The binder studied here covers a mixed surface of helix, strand and loop on a cyanobacterial (Cyanophyceae) DUF2007 domain-containing protein. A loop rich in acidic and aromatic residues lies at one side of this site, and strands bearing basic and aliphatic side chains lead toward the N-terminal helix.

Target sequence: MTDADDVKRKIDVHEGLKNYVIRELQDNGIECEETDWYDRNGDILIVNIEDVPQARKIVQKLKQKFSK

The binder is a nanobody of 125 residues, and it starts as: QVQLVESGGGSVQAGGSLRLSCAASGKTSSIYVVGWFRQAPGKEREGVAALEWSDGNPYYADSVKGRFTVSLDNAKNTVYLQMNSLKPEDTALYYCAALTKTYYYFYRESAYDYWGQGTQVTVSA

Predicted complex (target, then binder):
């Protein structure tokens, strides 16, 4: 790893959950960057690599909350 | 250093289709992402689509949702942009660009360090 640019990662979020995920990340002090882009797995947010495990848990928690 | 050459631009009526090509040469092993951008007269250049060089995984800007497809022919070092259901607002100069320093800034024009000269797409009503 060479610098700060190498320590970020994308995470995918369902378009209907994006604003909820962003709010929850902010409430947990997780920096994220919103994009206007998507891939086959959903809308794309960018987070720091050290935050990926927590961010994925937040996404999964919200997916379960709203999928039922 | 990487060289990129776009082709396939032209004029088409609304509802039509075009396929753009971006042939890469030079140090292509250094490429992380190839992106497509467009600039209409009087507007800022905007991202359209991108793909990861290693596996062809595509990304799209919301503005072209469901209408454009990006793909890679690895044997030819060529990226394609298939544009369907074209609208007059798609009229623009289309550029391909290569991102050789990192892959997660694919959505940022300023991160792309090699650029083609552009190919014109004109969509008439």
């Amino acid at each position: 790893m060479t610098d700060a640019d190498d320590v970020k990662r994308k995470i995918d979020v369902h378009e209907g959950l994006k604003n909820y995920v962003i709010r929850e990340l902010q409430d947990n002090g997780i920096e994220c960057e919103e994009t206007d882009w998507y891939d086959r797995n959903g809308d794309i947010l960018i987070v720091n690599i050290e935050d990926v495990p927590q961010a994925r848990k937040i996404v999964q928690k919200l997916k379960q909350k709203f999928s039922k | 250093q990487v060289q990129l050459v776009e082709s396939g631009g032209g004029s088409v009526q609304a509802g039509g289709s075009l396929r753009l090509s971006c042939a890469a040469s030079g140090k292509t092993s250094s490429i992380y992402v190839v992106g497509w951008f467009r600039q209409a007269p009087g507007k800022e250049r905007e991202g359209v689509a991108a793909l990861e060089w290693s596996d062809g995984n595509p990304y799209y800007a919301d503005s072209v949702k469901g209408r454009f497809t990006v793909s890679l022919d690895n044997a030819k070092n060529t990226v394609y942009l298939q544009m369907n259901s074209l609208k007059p607002e798609d009229t623009a100069l289309y550029y391909c660009a290569a991102l050789t320093k990192t892959y997660y800034y694919f959505y940022r024009e300023s991160a792309y360090d090699y650029w083609g000269q552009g190919t014109q797409v004109t969509v008439s009503a």

Numbering runs sequentially along each chain and follows no antibody scheme. All structures and outcomes here are computed, and none has been measured.

At the start, the binder's CDR2 and neighbouring framework lie along the target loop from D36 to D39, while CDR3 reaches target D5, K8, E33, W37, I44 and I46. Each variant is made from the running best and compared with it, and every change is in the binder.

## Variant 1: K101->R

K101, in CDR3, has no steady contact with the target. Replacing it with arginine leaves predicted binding about the same. Arginine finds no partner either and keeps the positive charge, so the starting design remains the running best.

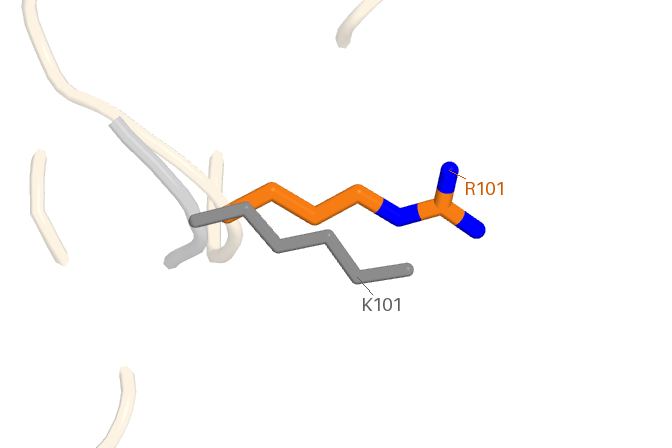
K101->R, with no target residue near enough to draw; close-ups show the old side chain in gray, the new in orange and target residues in blue. These views use one predicted model apiece and draw its polar contacts as dashes; the text follows the consensus of the predictions, so the two can differ.

## Variant 2: Y104->I

Y104, in CDR3, rests against target K8. Isoleucine here brings a large predicted gain and becomes part of the running best. It touches target A4, K8, R9 and I46, while binder T102 gains a hydrogen bond to target D5 and binder Y105 settles against target A4. A compact, branched side chain probably fits between helix and strands better than a ring, letting its neighbours approach too.

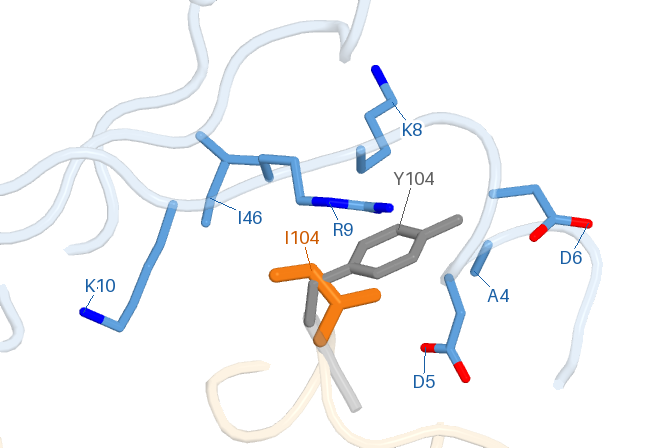
Y104->I among target A4, D5, K8, R9, K10 and I46.

## Variant 3: Y105->F and Y107->K

In CDR3, Y105 touches target A4, while Y107 hydrogen bonds to target E33 and lies against E33, T35, W37 and I46. The pair gives a large predicted loss, with no reliable placement of the binder. Lysine might complement E33 but lacks tyrosine's broad face, a plausible cost that cannot be separated from the change at 105.

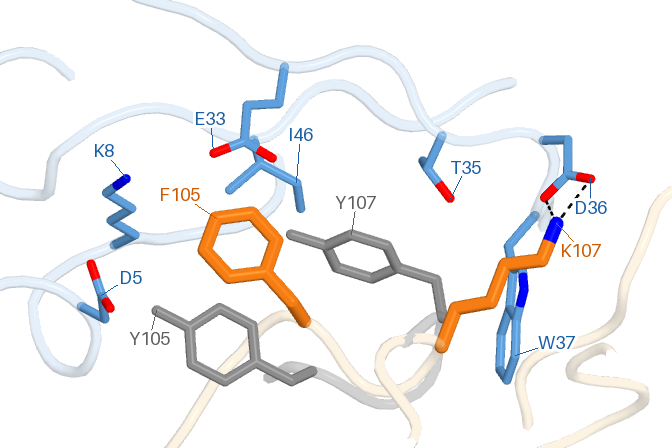
Y105->F and Y107->K near target D5, K8, E33, T35, W37 and I46.

## Variant 4: R108->Y and A111->G

R108 forms a salt bridge with target E33, and A111, also in CDR3, makes no lasting contact. The result is a predicted loss. Y108 hydrogen bonds to E33 without the charge pairing, and G111 stays unengaged. Binder T102, Y105 and Y107 lose contacts with target D5, A4 and E33, respectively. Either the missing charge or glycine's flexibility could unsettle the loop.

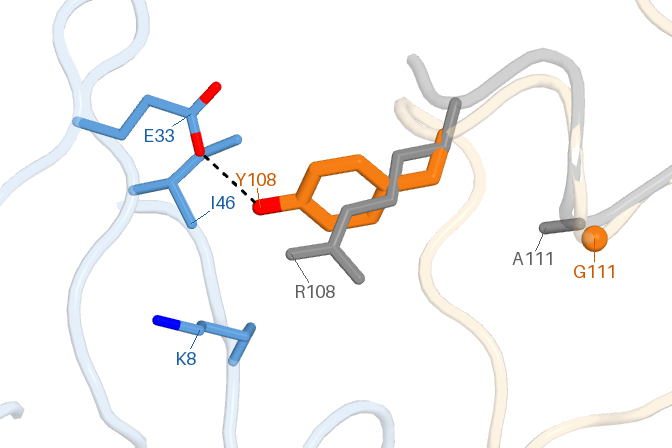
R108->Y and A111->G near target K8, E33 and I46, with the old binder laid onto the new pose.

## Variant 5: K101->T

In the running best, K101 only grazes target T2. Threonine makes no appreciable predicted difference and is not kept. It brushes target M1, T2 and D5, which suggests that this peripheral position needs neither length nor charge.

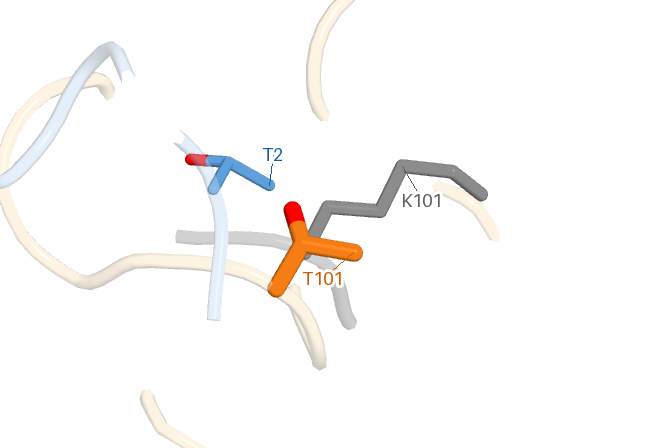
K101->T beside target T2.

## Variant 6: A50->M and K101->H

A50, in CDR2, sits against target W37, and K101 has only its faint contact with target T2. A large predicted loss follows, and the complex cannot be modelled with confidence. Since position 101 has tolerated other residues, suspicion falls on methionine crowding W37, though the change is not isolated.

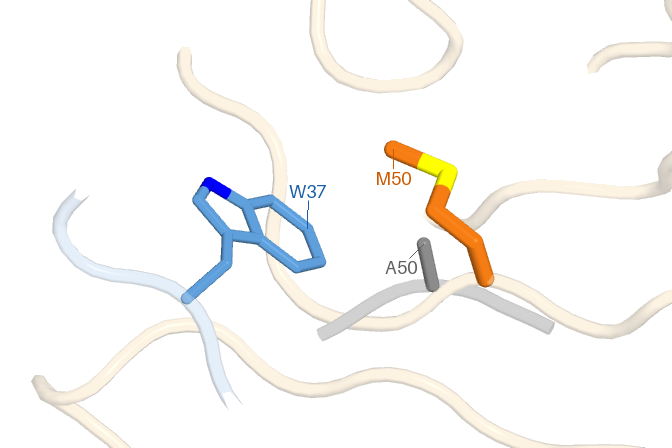
A50->M beside target W37.

## Variant 7: T102->S and Y103->K

In CDR3, T102 touches target T2 and hydrogen bonds to target D5, while Y103 leans on target M1 and D5. This variant is a predicted gain, and both changes enter the running best. S102 keeps the hydrogen bond, and K103 adds a backbone hydrogen bond to D5. Less bulk may let the loop meet this acidic helix more snugly, and a positive charge suits it, but the credit cannot be divided.

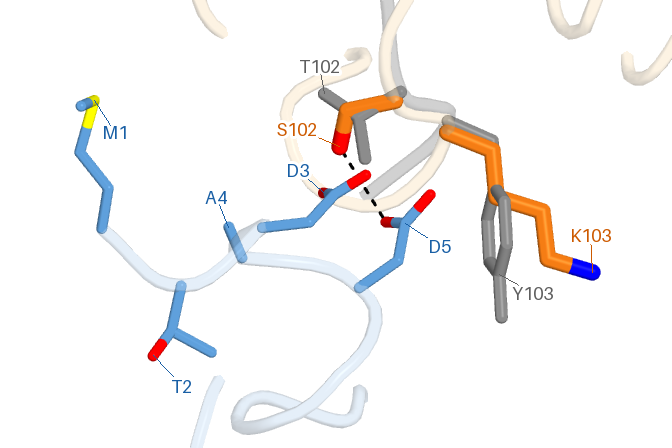
T102->S and Y103->K along target M1, T2, D3, A4 and D5.

## Variant 8: Y105->F and F106->L

Y105 contacts target A4, and its CDR3 neighbour F106 lies against target W37 and I44. Together the changes produce a large predicted loss. F105 still reaches A4, but L106 touches only W37. Binder I104 loses target A4 and K8, and binder G66 loses its backbone hydrogen bond to target Y38. Leucine may be too small to span the hydrophobic patch, although Y105->F has now appeared in two losses and could share the blame.

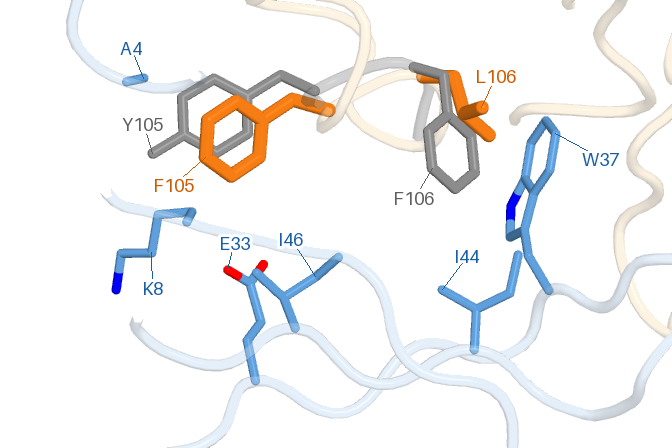
Y105->F and F106->L near target A4, K8, W37, I44 and I46.

## Variant 9: I104->Y

I104 now touches target A4, D5, K8, R9 and I46, with a backbone hydrogen bond to D5. Restoring tyrosine causes a predicted loss. The ring reaches only R9. Binder S102 and Y105 find new hydrogen bonds, to target D6 and D5, but binder K103 loses its bond to D5 and binder A61 leaves target W37. The ring seems to displace the loop from its close fit.

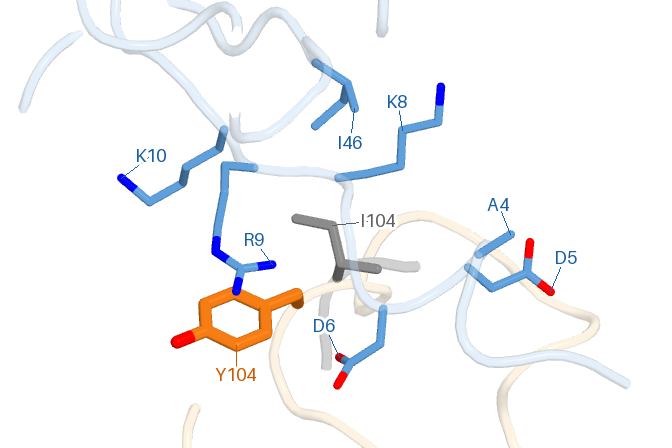
I104->Y among target A4, D5, D6, K8, R9, K10 and I46.

## Variant 10: K101->T and Y105->L

K101 lightly brushes target D5, and Y105 rests on target A4. The outcome is a predicted gain, so both changes are carried forward. T101 grazes target T2, and L105 keeps the contact with A4. Because K101->T was neutral in an earlier design, leucine is the likelier contributor. It may suit alanine's small nonpolar surface better than a ring, though the contacts show little difference.

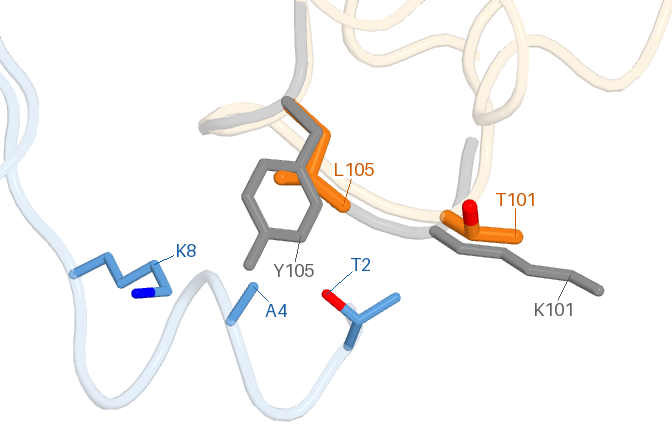
K101->T and Y105->L near target T2, A4 and K8.

## Variant 11: A50->P, P58->E and R108->K

A50 touches target W37, P58 in CDR2 skims target D39, and R108 pairs with target E33. The predicted loss is large. P50 and K108 preserve those contacts, and E58 skims target Y38 and D39. Binder Y59 trades packing on target K10 for a hydrogen bond, and binder D62 loses its backbone hydrogen bond to target D36. Moving prolines may distort CDR2, and glutamate adds negative charge beside an acidic loop, but no single cause stands out.

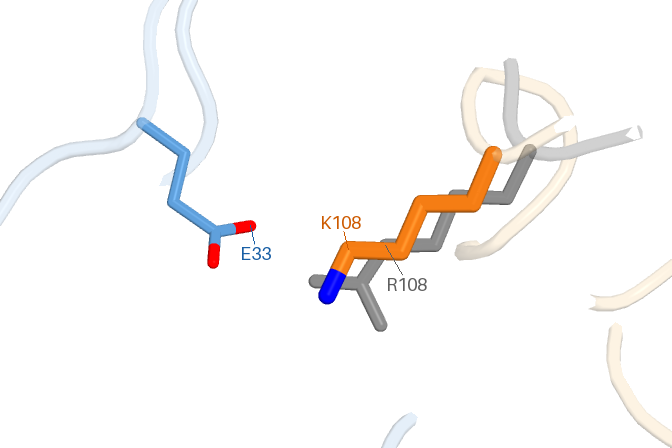
R108->K beside target E33.

## Variant 12: A50->R and I104->D

A50 lies against target W37, while I104 nestles among target A4, D5, K8, R9, K10 and I46 and bonds to D5 through the backbone. These changes give a large predicted loss and no trustworthy pose. Arginine probably crowds W37. Aspartate, despite the basic residues nearby, puts a charge where nonpolar packing was, close to acidic D5. Either could be enough.

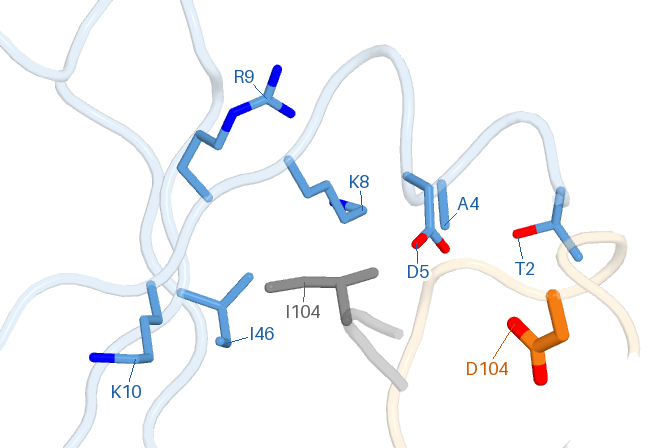
I104->D near target A4, D5, K8, R9, K10 and I46, with the variant laid onto the earlier design's pose.

## Variant 13: A50->M and S102->N

A50 contacts target W37, and S102 hydrogen bonds to target D5. The combination yields a large predicted loss. M50 still touches W37, but N102 has no steady partner. Binder K103 loses its bond to D5 and binder G66 its bond to target Y38, while binder R108 gains a salt bridge to D5. This rearrangement suggests that one or both larger side chains force a shift.

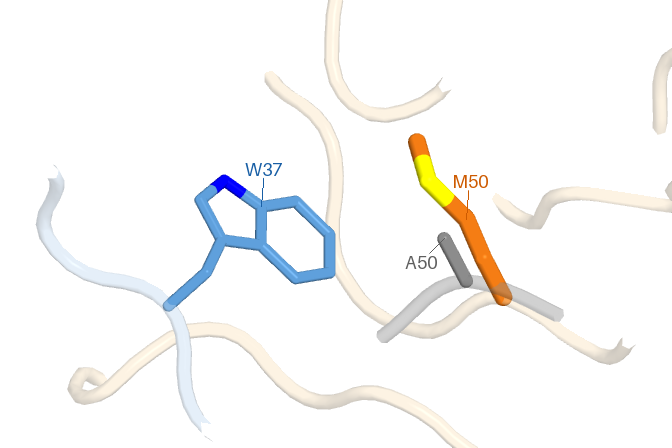
A50->M against target W37.

## Variant 14: Y32->F, Y59->R and Y107->H

Y32, in CDR1, has no steady contact. Y59, in CDR2, lies against target K10, W37, D39 and I44, and Y107 engages target E33, T35, W37 and I46. This set leads to a predicted loss. F32 picks up target M1, but R59 loses D39 and brings a positive charge near K10. H107 retains the hydrogen bond to E33 yet misses I46. Repulsion and reduced packing may both contribute.

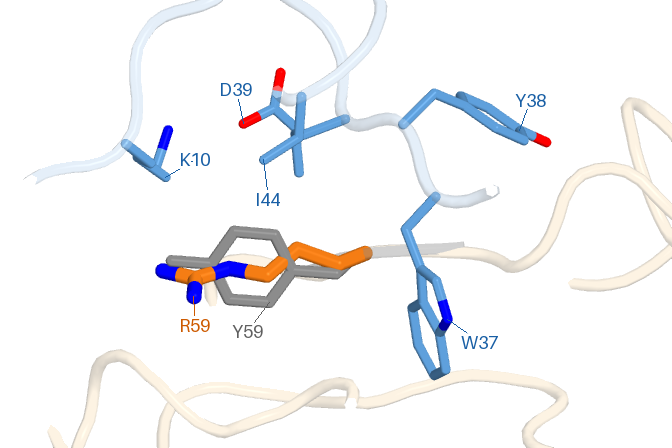
Y59->R among target K10, W37, Y38, D39 and I44.

## Variant 15: K103->W and Y107->H

K103 makes a backbone hydrogen bond to target D5, and Y107 bonds to target E33 while touching T35, W37 and I46. A large predicted loss results. Both new residues keep these contacts, W103 also leans on D5, and binder I104 loses target K10. So small a shift in contacts does not explain the outcome.

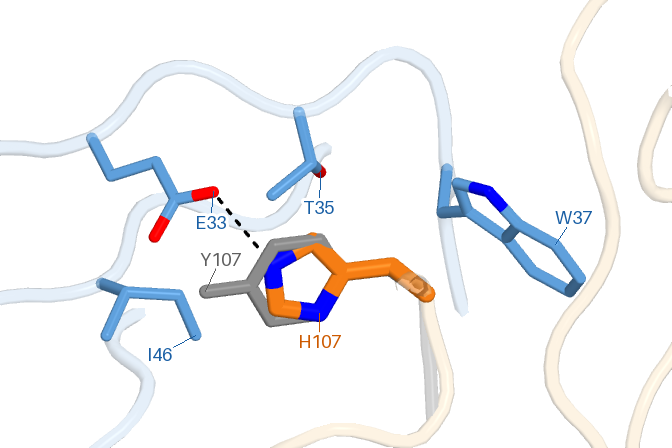
Y107->H near target E33, T35, W37 and I46.

## Variant 16: P58->R and I104->F

P58 is at the fringe of target D39, and I104 sits between the target's N-terminal helix and strands. The variant shows a predicted loss. R58 only brushes target Y38 and D39, and F104 touches just target R9. Although binder L105, F106 and R108 gain contacts, binder S102 and K103 lose their hydrogen bonds to target D5. The resemblance to I104->Y points toward the ring as the cause.

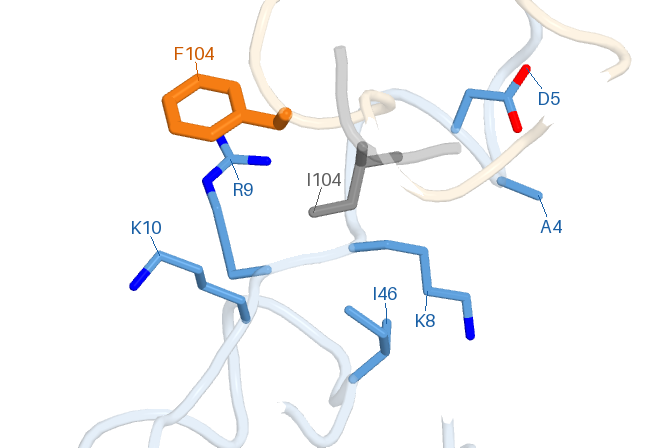
I104->F among target A4, D5, K8, R9, K10 and I46.

## Variant 17: Y32->E, Y107->S and R108->N

Y32 makes no lasting contact, whereas Y107 and R108 both hold target E33, with Y107 also covering target T35, W37 and I46. The changes amount to a predicted loss. S107 touches only W37, and E32 and N108 have no steady partners. Binder D62 gains a salt bridge to target K18, which apparently cannot make up for releasing E33 and the adjoining surface.

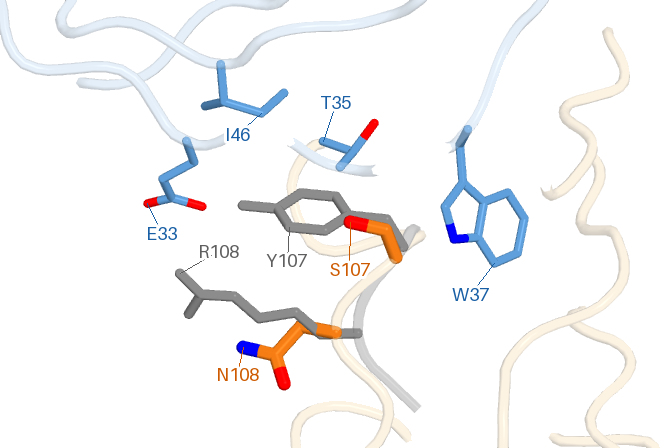
Y107->S and R108->N near target E33, T35, W37 and I46.

## Variant 18: N57->Y, L99->S and E109->A

N57 in CDR2, and L99 and E109 in CDR3, all lack steady target contacts. Changing them gives a predicted gain, and all three join the running best. Y57 hydrogen bonds to target D39 and N41 and lies against D39 and R40. S99 and A109 stay unengaged, and binder I104 loses target K10. Tyrosine's reach and hydroxyl suit this polar loop, although the other changes could help indirectly.

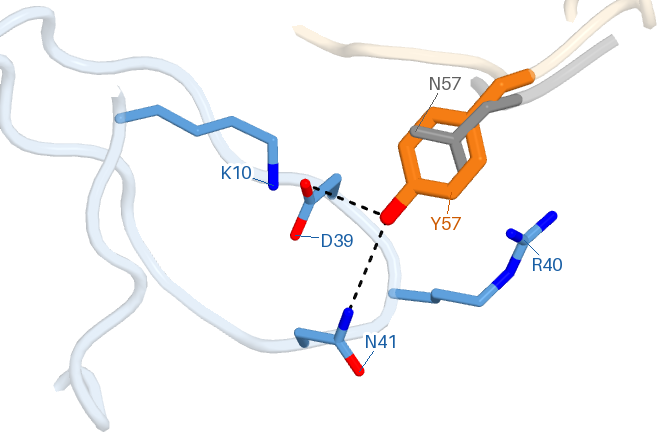
N57->Y near target K10, D39, R40 and N41.

## Variant 19: I104->W

I104 contacts target A4, D5, K8, R9 and I46, including the backbone hydrogen bond to D5. Tryptophan brings a large predicted loss. It lies along target K8, R9 and K10 but gives up A4, D5 and I46, and binder L105 also leaves A4. The indole is probably too bulky to fit beside the helix.

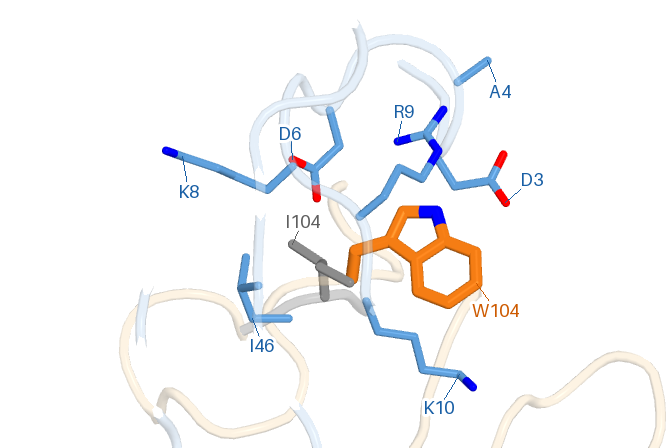
I104->W among target A4, D6, K8, R9, K10 and I46.

## What this target wants

The overall best is variant 18, which has a confidently modelled interface and a large predicted gain over the start. It carries N57->Y, L99->S, K101->T, T102->S, Y103->K, Y104->I, Y105->L and E109->A.

Final sequence: QVQLVESGGGSVQAGGSLRLSCAASGKTSSIYVVGWFRQAPGKEREGVAALEWSDGYPYYADSVKGRFTVSLDNAKNTVYLQMNSLKPEDTALYYCAASTTSKILFYRASAYDYWGQGTQVTVSA

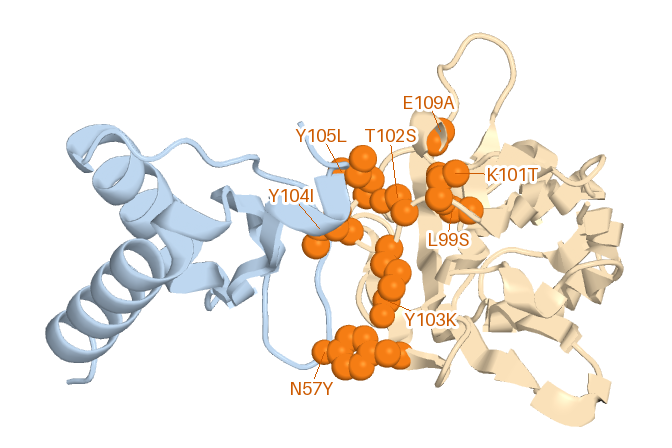
The final complex, with the target in pale blue, the binder in pale orange and side chains that differ from the start as orange spheres.

The predictions most clearly favor a compact aliphatic residue at binder position 104, where isoleucine meets target A4, K8, R9 and I46. Around it, they favor serine at 102 and lysine at 103, bonding to target D5, and leucine at 105 against target A4. Position 101 is comparatively permissive.

Target W37 is the other centre of the interface, surrounded by binder A50, Y59, A61, F106 and Y107. The predictions favor keeping 50 small and retaining those aromatic rings, with Y107 and R108 holding target E33. Tyrosine at 57 extends the interface to target D39, R40 and N41. This advice rests on combined changes and is less certain. The framework contacts, never changed directly, include backbone hydrogen bonds to target D36 and Y38 and salt bridges from binder D62 and K65 to target K18 and E15.

The predictions argue against aromatic rings at 104 and, more tentatively, against aspartate there, larger residues or proline at 50, a positive charge at 59, and replacements for F106, Y107 or R108.